A binder at this site has to cover exposed aromatic rings while also satisfying the arginines, amides and backbone groups that lie among them. The target is an ATP-binding cassette domain-containing protein from Actinomycetes, and the binder is an 87-residue helical minibinder.

Target sequence: MQVIFEGVGHRFPSGPWLFRGLTKTLTPGEVYALVGPSGSGKSTLLSLIAGWVEPAEGEIRISGEGRTSWVFQNPHGTAHRSALDHVVLPLLSRGLTRSEAEEEALGILSTFTLADVAHQPFSSLSGGEAQRLMLARAVASEPALFLIDEPTAQLDLHTRQEVNAAIARLANMKTIVVVATHDQETRDMCTSVLDLRHYQDLDERRAPSQSSTSVLPNSPTRGLEGGA

Starting binder sequence: MDKGMKEALKQLGEDQGEGAEKLAEKLYKNKKITSEEALKILEEYIKKYEIDEGAALDVLRFVILQRKYRGIDPSELEKLYKERFEQ

Folding the sequences together gives this model.
């Protein structure tokens, strides 16, 4: 699988350009840090990659087959079900027997430093454990494309280090991973960087006029994305 | 609904569960919804499907964003999001 950007730009209808001229190829085995200031279009680019919206200009091509998995900013789970059960479920959906799924799920949980809490209910997990569990559950689905939106945004500094270590381990997978983040430590744990600021200044450098290089302060997009 | 939105809802259901998918669909389809009506739906679906409050706010943010991409007025949902998030 590859994700191929050819001159990609986007804006909300009647809004300023979030980014333009994005040309790049994403390949398996890399963890891409998608970075940029609040309101720069990080979540927008994830939505474009997912195929939920067509880019305003340019083209995104996805070659190959496979599942896309999306991990949101806040952890989701069933309060009284164990951490193990959360990882077993996608393995069963792939056709494993219960016994096979439990064995593989324990291995995945161990990879994400969750072995000690495997039998704990989801409601008893720390925020960092719950977030790592969301990563483990997504890995169990064997995604070809793994989209992660601000995985440390709701976590204190100490807990972020645990999640960042889990993100770094995704580089060992043959998966294309894109992590939208404003956290420098998360960026440093990724294998590559996709910085939206590099795609906001193209028109200003080619034109003498004062073209917008970022989302305007009053834009609903900036406020909402900043609050997410 | 367009093909992109249908795919987005399907993926939301796969990754976040049936309740999240149904909540997002309900909020998205009611394009003239007021902030007060949206709050009632949010509270109803949180209770009915046992959706975590943070998860429900992620769903609300998701719907707001999908509306913005399509030129559908998001302002009543944004008002609700700010009131719940900023309190």

In the starting complex, binder helix 1 lies against target W52, F72 and H76 and forms salt bridges with target R67. Binder helix 4 shares those aromatic residues and also reaches target N74 and F12.

All structures and effects on binding described here are computed, not measured. Each design adds one substitution to the reference, which is the best design so far and initially the starting sequence.

## Design 1: L65->V

If the binder undergoes L65->V, its complex with the target is predicted to form far less readily. L65, on helix 4, rests against F12 in a target loop. With valine there is no reliable model of the complex, so the new contacts are unknown. The shorter, beta-branched side chain may fail to reach the ring, and it also suits a helix less well.

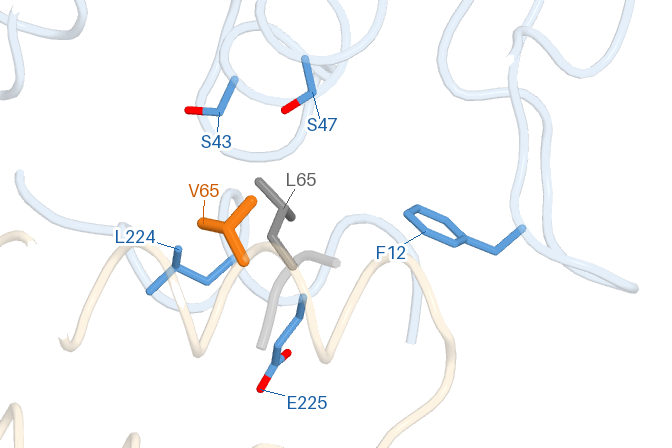
Binder L65->V, with the old side chain in gray, the new one in orange and target residues, including F12, S43 and S47, in blue. Here and below, any dashes link polar atoms that lie close in one sampled model; the description keeps to bonds found in a majority of the models.

## Design 2: F62->Y

With F62->Y in place, the modelled binder appears to underperform the reference by a wide margin. F62, on helix 4, contacts both W52 and F72 of the target, whereas the tyrosine variant cannot be placed with confidence. Tyrosine adds only a hydroxyl, which suggests that this aromatic patch lacks either the room or a hydrogen-bond partner for it.

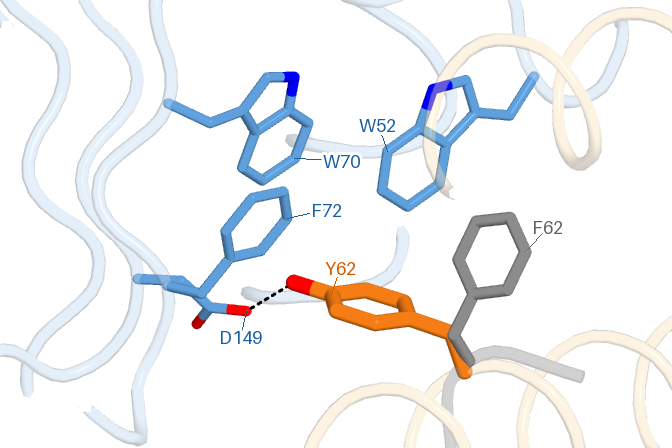
Binder F62->Y with target W52, W70, F72 and D149.

## Design 3: F62->I

F62->I is expected to weaken binding greatly. Again no dependable binding arrangement emerges to compare with the original packing against target W52 and F72. Isoleucine is nonpolar but has no flat ring, so the two substitutions at position 62 together suggest a need for the particular shape of phenylalanine.

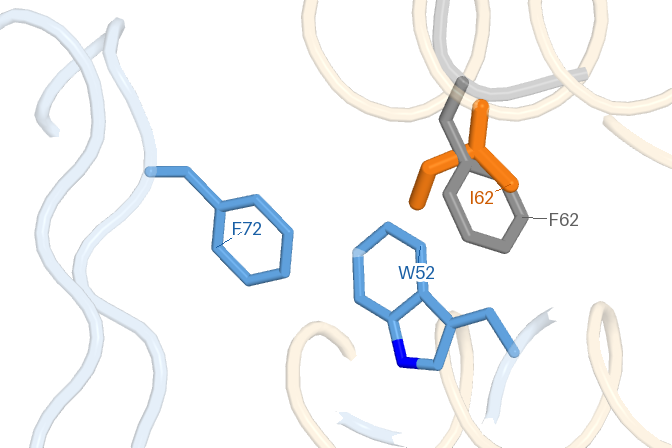
Binder F62->I with target W52 and F72.

## Design 4: A8->S

Versus the reference, the A8->S variant is predicted to be the weaker binder. A8, on helix 1, sits against target W52, and serine keeps that contact. The difference may be chemical: a hydroxyl is costly to strip of water beside an indole ring, and serine favors a helix less than alanine does.

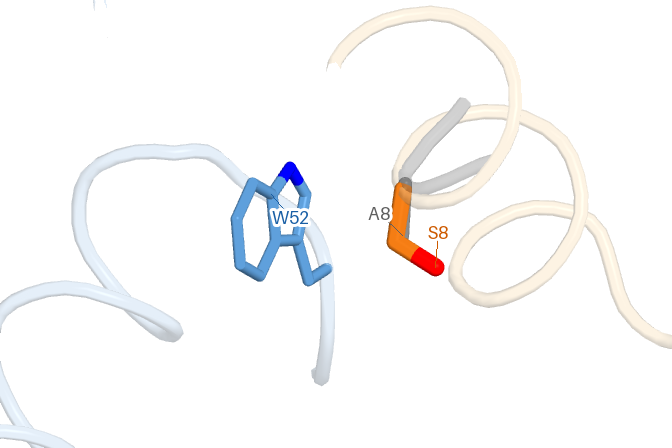
Binder A8->S with target W52.

## Design 5: L57->K

For binding to the target, L57->K is computed to be strongly beneficial. L57, on helix 4, has no persistent partner on the target, and lysine only grazes target N74 and Q154. Elsewhere, binder R61 gains a hydrogen bond to target Q73, while binder Q16 loses one to target H76.

Lysine plausibly suits this polar edge better than leucine, although such modest contact changes do not explain the size of the gain. The design becomes the reference, and K57 is carried forward.

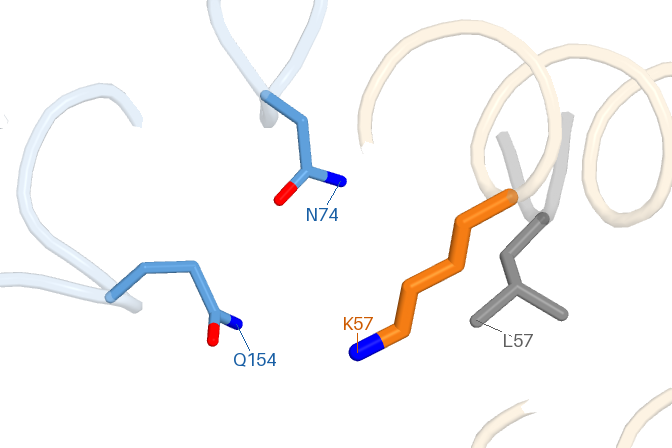
Binder L57->K with target N74 and Q154.

## Design 6: G4->F

If the binder undergoes G4->F, the complex is expected to form much less readily. G4, on helix 1, lies just within reach of target G51 and W52. Phenylalanine packs against W52, but contacts further along the helix rearrange.

Binder Q11 leaves target W52 for the backbone of W70, and binder L12 engages target H76. The salt bridge from binder E14 to target R67 is lost, as is the hydrogen bond from the binder's D15 backbone to target R137. The added nonpolar contact seems to cost more than it supplies.

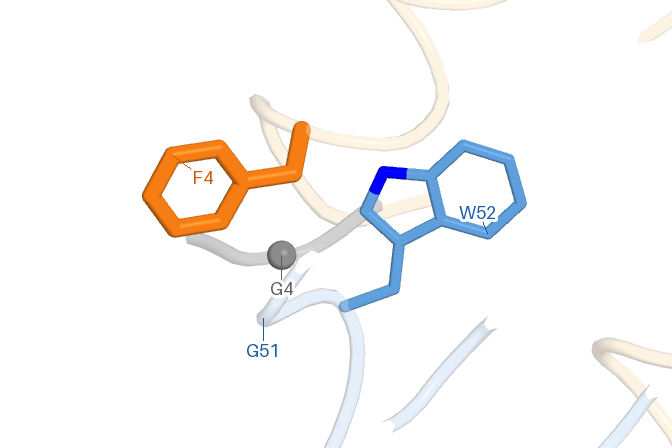
Binder G4->F with target G51 and W52, the old binder superimposed on the new pose.

## Design 7: G4->H

With G4->H in place, the binder appears to match the reference in predicted binding. Where glycine makes only glancing contact, histidine lies against target W52 and V53 and hydrogen-bonds to the backbone of target G51. A ring can therefore fit here, perhaps because the polar bond offsets the cost of accommodating it. With no net gain, the reference keeps G4.

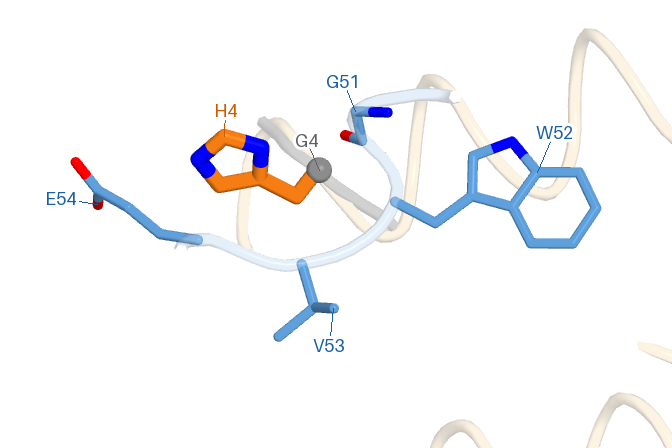
Binder G4->H with target G51, W52, V53 and E54.

## Design 8: A8->I

A8->I is expected to weaken binding sharply. Isoleucine contacts target W52 as alanine does, and binder R61 gains a hydrogen bond to target S43, so the contacts alone do not account for the loss. Taken with the serine result, it suggests that position 8 needs a side chain both small and nonpolar for helix 1 to sit close to the indole.

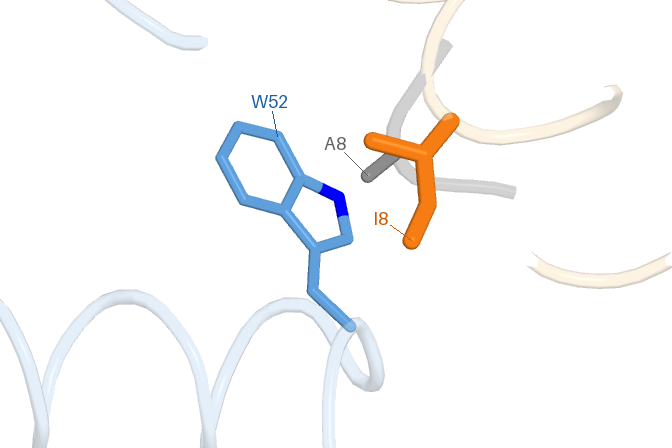
Binder A8->I with target W52.

## Design 9: G4->I

Versus the reference, the modelled G4->I variant is probably the weaker binder. Isoleucine replaces the light touch of glycine on target G51 and W52 with packing against target W52 and E54. Both purely hydrophobic replacements at this position fare worse than glycine, while histidine breaks even. Added bulk may be tolerated only when it brings a compensating polar interaction.

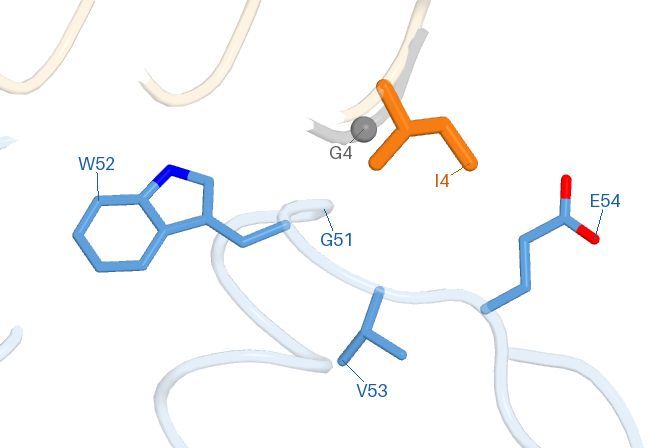
Binder G4->I with target G51, W52, V53 and E54.

## Design 10: Q11->S

For binding to the target, Q11->S is predicted to be highly detrimental. In the reference, Q11 on helix 1 lies against target W52 and hydrogen-bonds to the backbone of target T68. Serine instead contacts target W70, bonds to its backbone and uses its own backbone to bond to target R137.

The binder shifts, bringing its D2 and M5 onto target W52 and its A8 onto target W70. Binder E14 loses its salt bridge to target R67, binder D15 its backbone bond to target R137, and binder Q16 its packing against target F72. The reach of glutamine probably helps hold the helix in register.

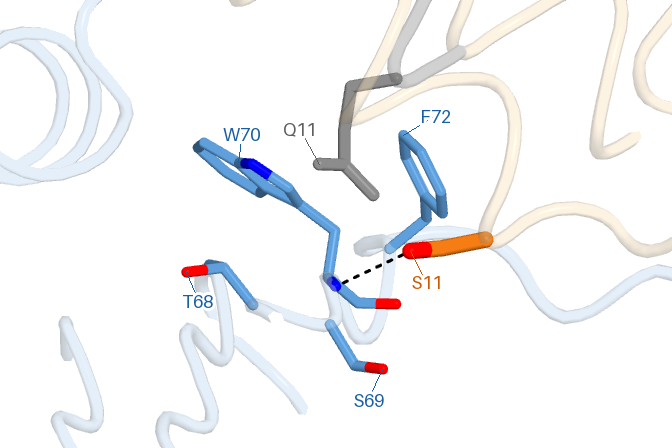
Binder Q11->S with target T68, S69, W70 and F72, the old binder superimposed on the new pose.

## Design 11: R70->E

If the binder undergoes R70->E, the complex is predicted to form far less readily. R70, on helix 4, hydrogen-bonds to the backbone of target W52. Glutamate cannot donate such a bond and only brushes target P13.

Helix 1 changes too: binder G4, L12 and Q16 gain contacts with target W52, H76 and G77, respectively, while binder Q11, D15 and Q16 lose contacts with target W52, R137 and F72. The arginine may therefore help orient the whole binder, though the effect of its lost bond cannot be separated from that of the charge reversal.

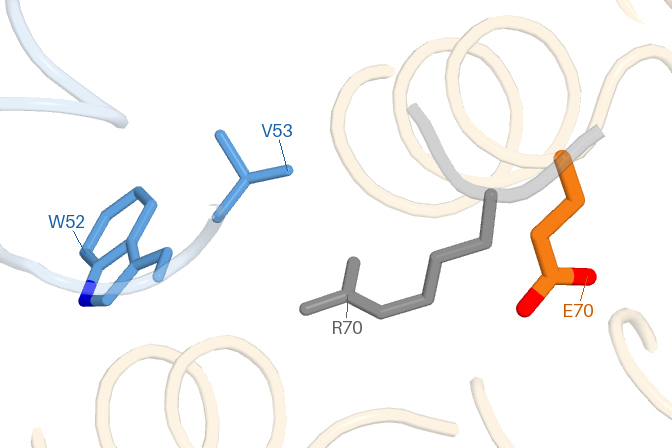
Binder R70->E with target W52 and V53.

## Design 12: D58->N

With D58->N in place, the modelled binder appears to outbind the reference. At this helix 4 position, both residues pack against target F72 and N74 and hydrogen-bond to the side chain and backbone of N74. The new contacts arise elsewhere: binder D15 and Q16 hydrogen-bond to target H76, and binder K57 settles against target N74.

A neutral amide may be easier to bury beside the aromatic ring than a carboxylate, while keeping nearly the same shape. This design, carrying K57 and N58, becomes the reference.

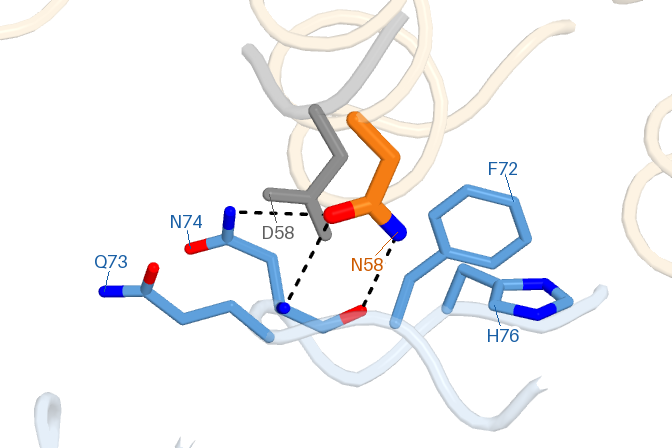
Binder D58->N with target F72, Q73, N74 and H76.

## Design 13: D15->E

D15->E is expected to improve binding. In the reference, D15 on helix 1 touches target F72, hydrogen-bonds to target H76 and holds target R137 through a salt bridge and a backbone hydrogen bond. Glutamate keeps these partners, now bonding to H76 through its backbone, and adds packing against target W70. Binder Q11 also gains contact with target T68 and a hydrogen bond to W70.

The extra methylene probably lets the side chain cover more aromatic surface without giving up the charge pair. E15 joins K57 and N58 in the new reference.

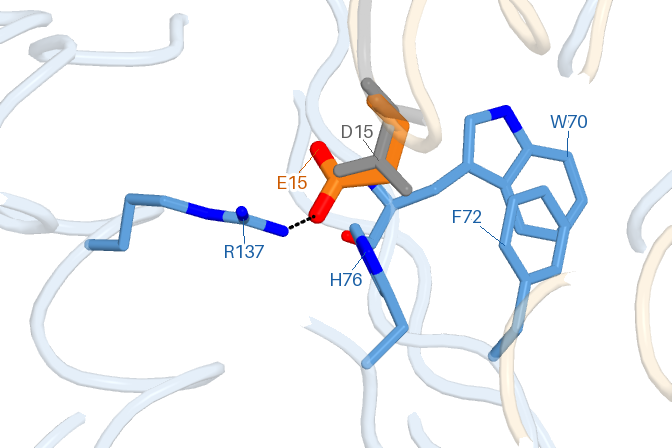
Binder D15->E with target W70, F72, H76 and R137.

## Design 14: E15->F

Versus the reference, the E15->F variant is predicted to be about as good a binder. Phenylalanine keeps the packing against target W70 and the backbone hydrogen bonds to target H76 and R137. It gains target S69 but gives up target F72 and the salt bridge, and binder Q11 loses contact with target T68.

The charge thus seems replaceable when a larger side chain supplies other packing. Contact with W70, shared by glutamate and phenylalanine but not aspartate, may matter more. The reference retains E15.

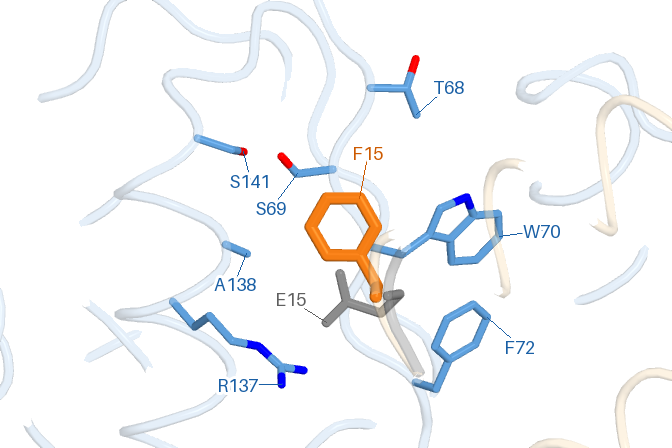
Binder E15->F with target residues including S69, W70, F72 and R137.

## Design 15: R61->F

For binding to the target, R61->F is computed to be detrimental. In the reference, R61 on helix 4 only skims target Q73 and N74, and phenylalanine makes similarly faint contact with target D149 and T221. Binder E15 gains a hydrogen bond to target S69, but binder Q11 loses its bond to target W70 and binder L65 comes away from target F12. The ring seems to find little use in these polar surroundings while disturbing contacts elsewhere, and R61 stays.

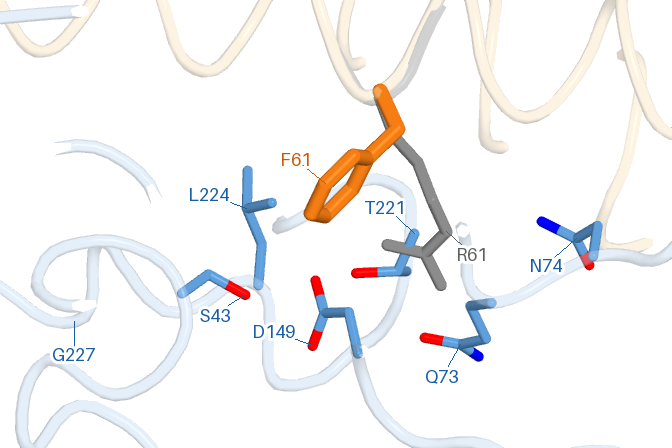
Binder R61->F with target residues including Q73, N74, D149 and T221.

## The final design and what the target favors

The best design overall is design 13, which carries D15->E/L57->K/D58->N. It is predicted to bind far better than the starting sequence, and its interface is modelled with confidence.

Final binder sequence: MDKGMKEALKQLGEEQGEGAEKLAEKLYKNKKITSEEALKILEEYIKKYEIDEGAAKNVLRFVILQRKYRGIDPSELEKLYKERFEQ

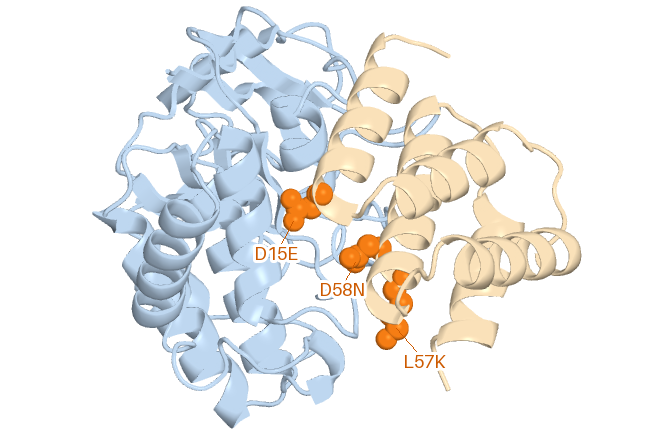
The whole final complex, with the target in pale blue, the binder in pale orange and the substituted side chains E15, K57 and N58 as orange spheres.

The predictions favor closely fitted nonpolar side chains over the target's aromatic residues: alanine at binder position 8 and phenylalanine at 62 against target W52, and leucine at 65 against target F12. Binder L12 on target F72 and binder Y69 on target F12 extend this surface, although neither is varied here.

Around that core, the models prefer polar side chains of suitable length. These are glutamine at binder position 11, arginine at 70 to bond to the backbone of target W52, and neutral asparagine at 58 beside target N74. Position 15 does best with a side chain that reaches target W70, whether glutamate or phenylalanine. At the polar edge, lysine at 57 and arginine at 61 are favored over the hydrophobic alternatives tested, and position 4 accepts glycine or histidine.

The changes to avoid, according to these predictions, are hydrophobic bulk at binder position 4, a larger or polar residue at 8, shorter side chains at 11 or 65, an added hydroxyl or loss of the ring at 62, and charge reversal at 70.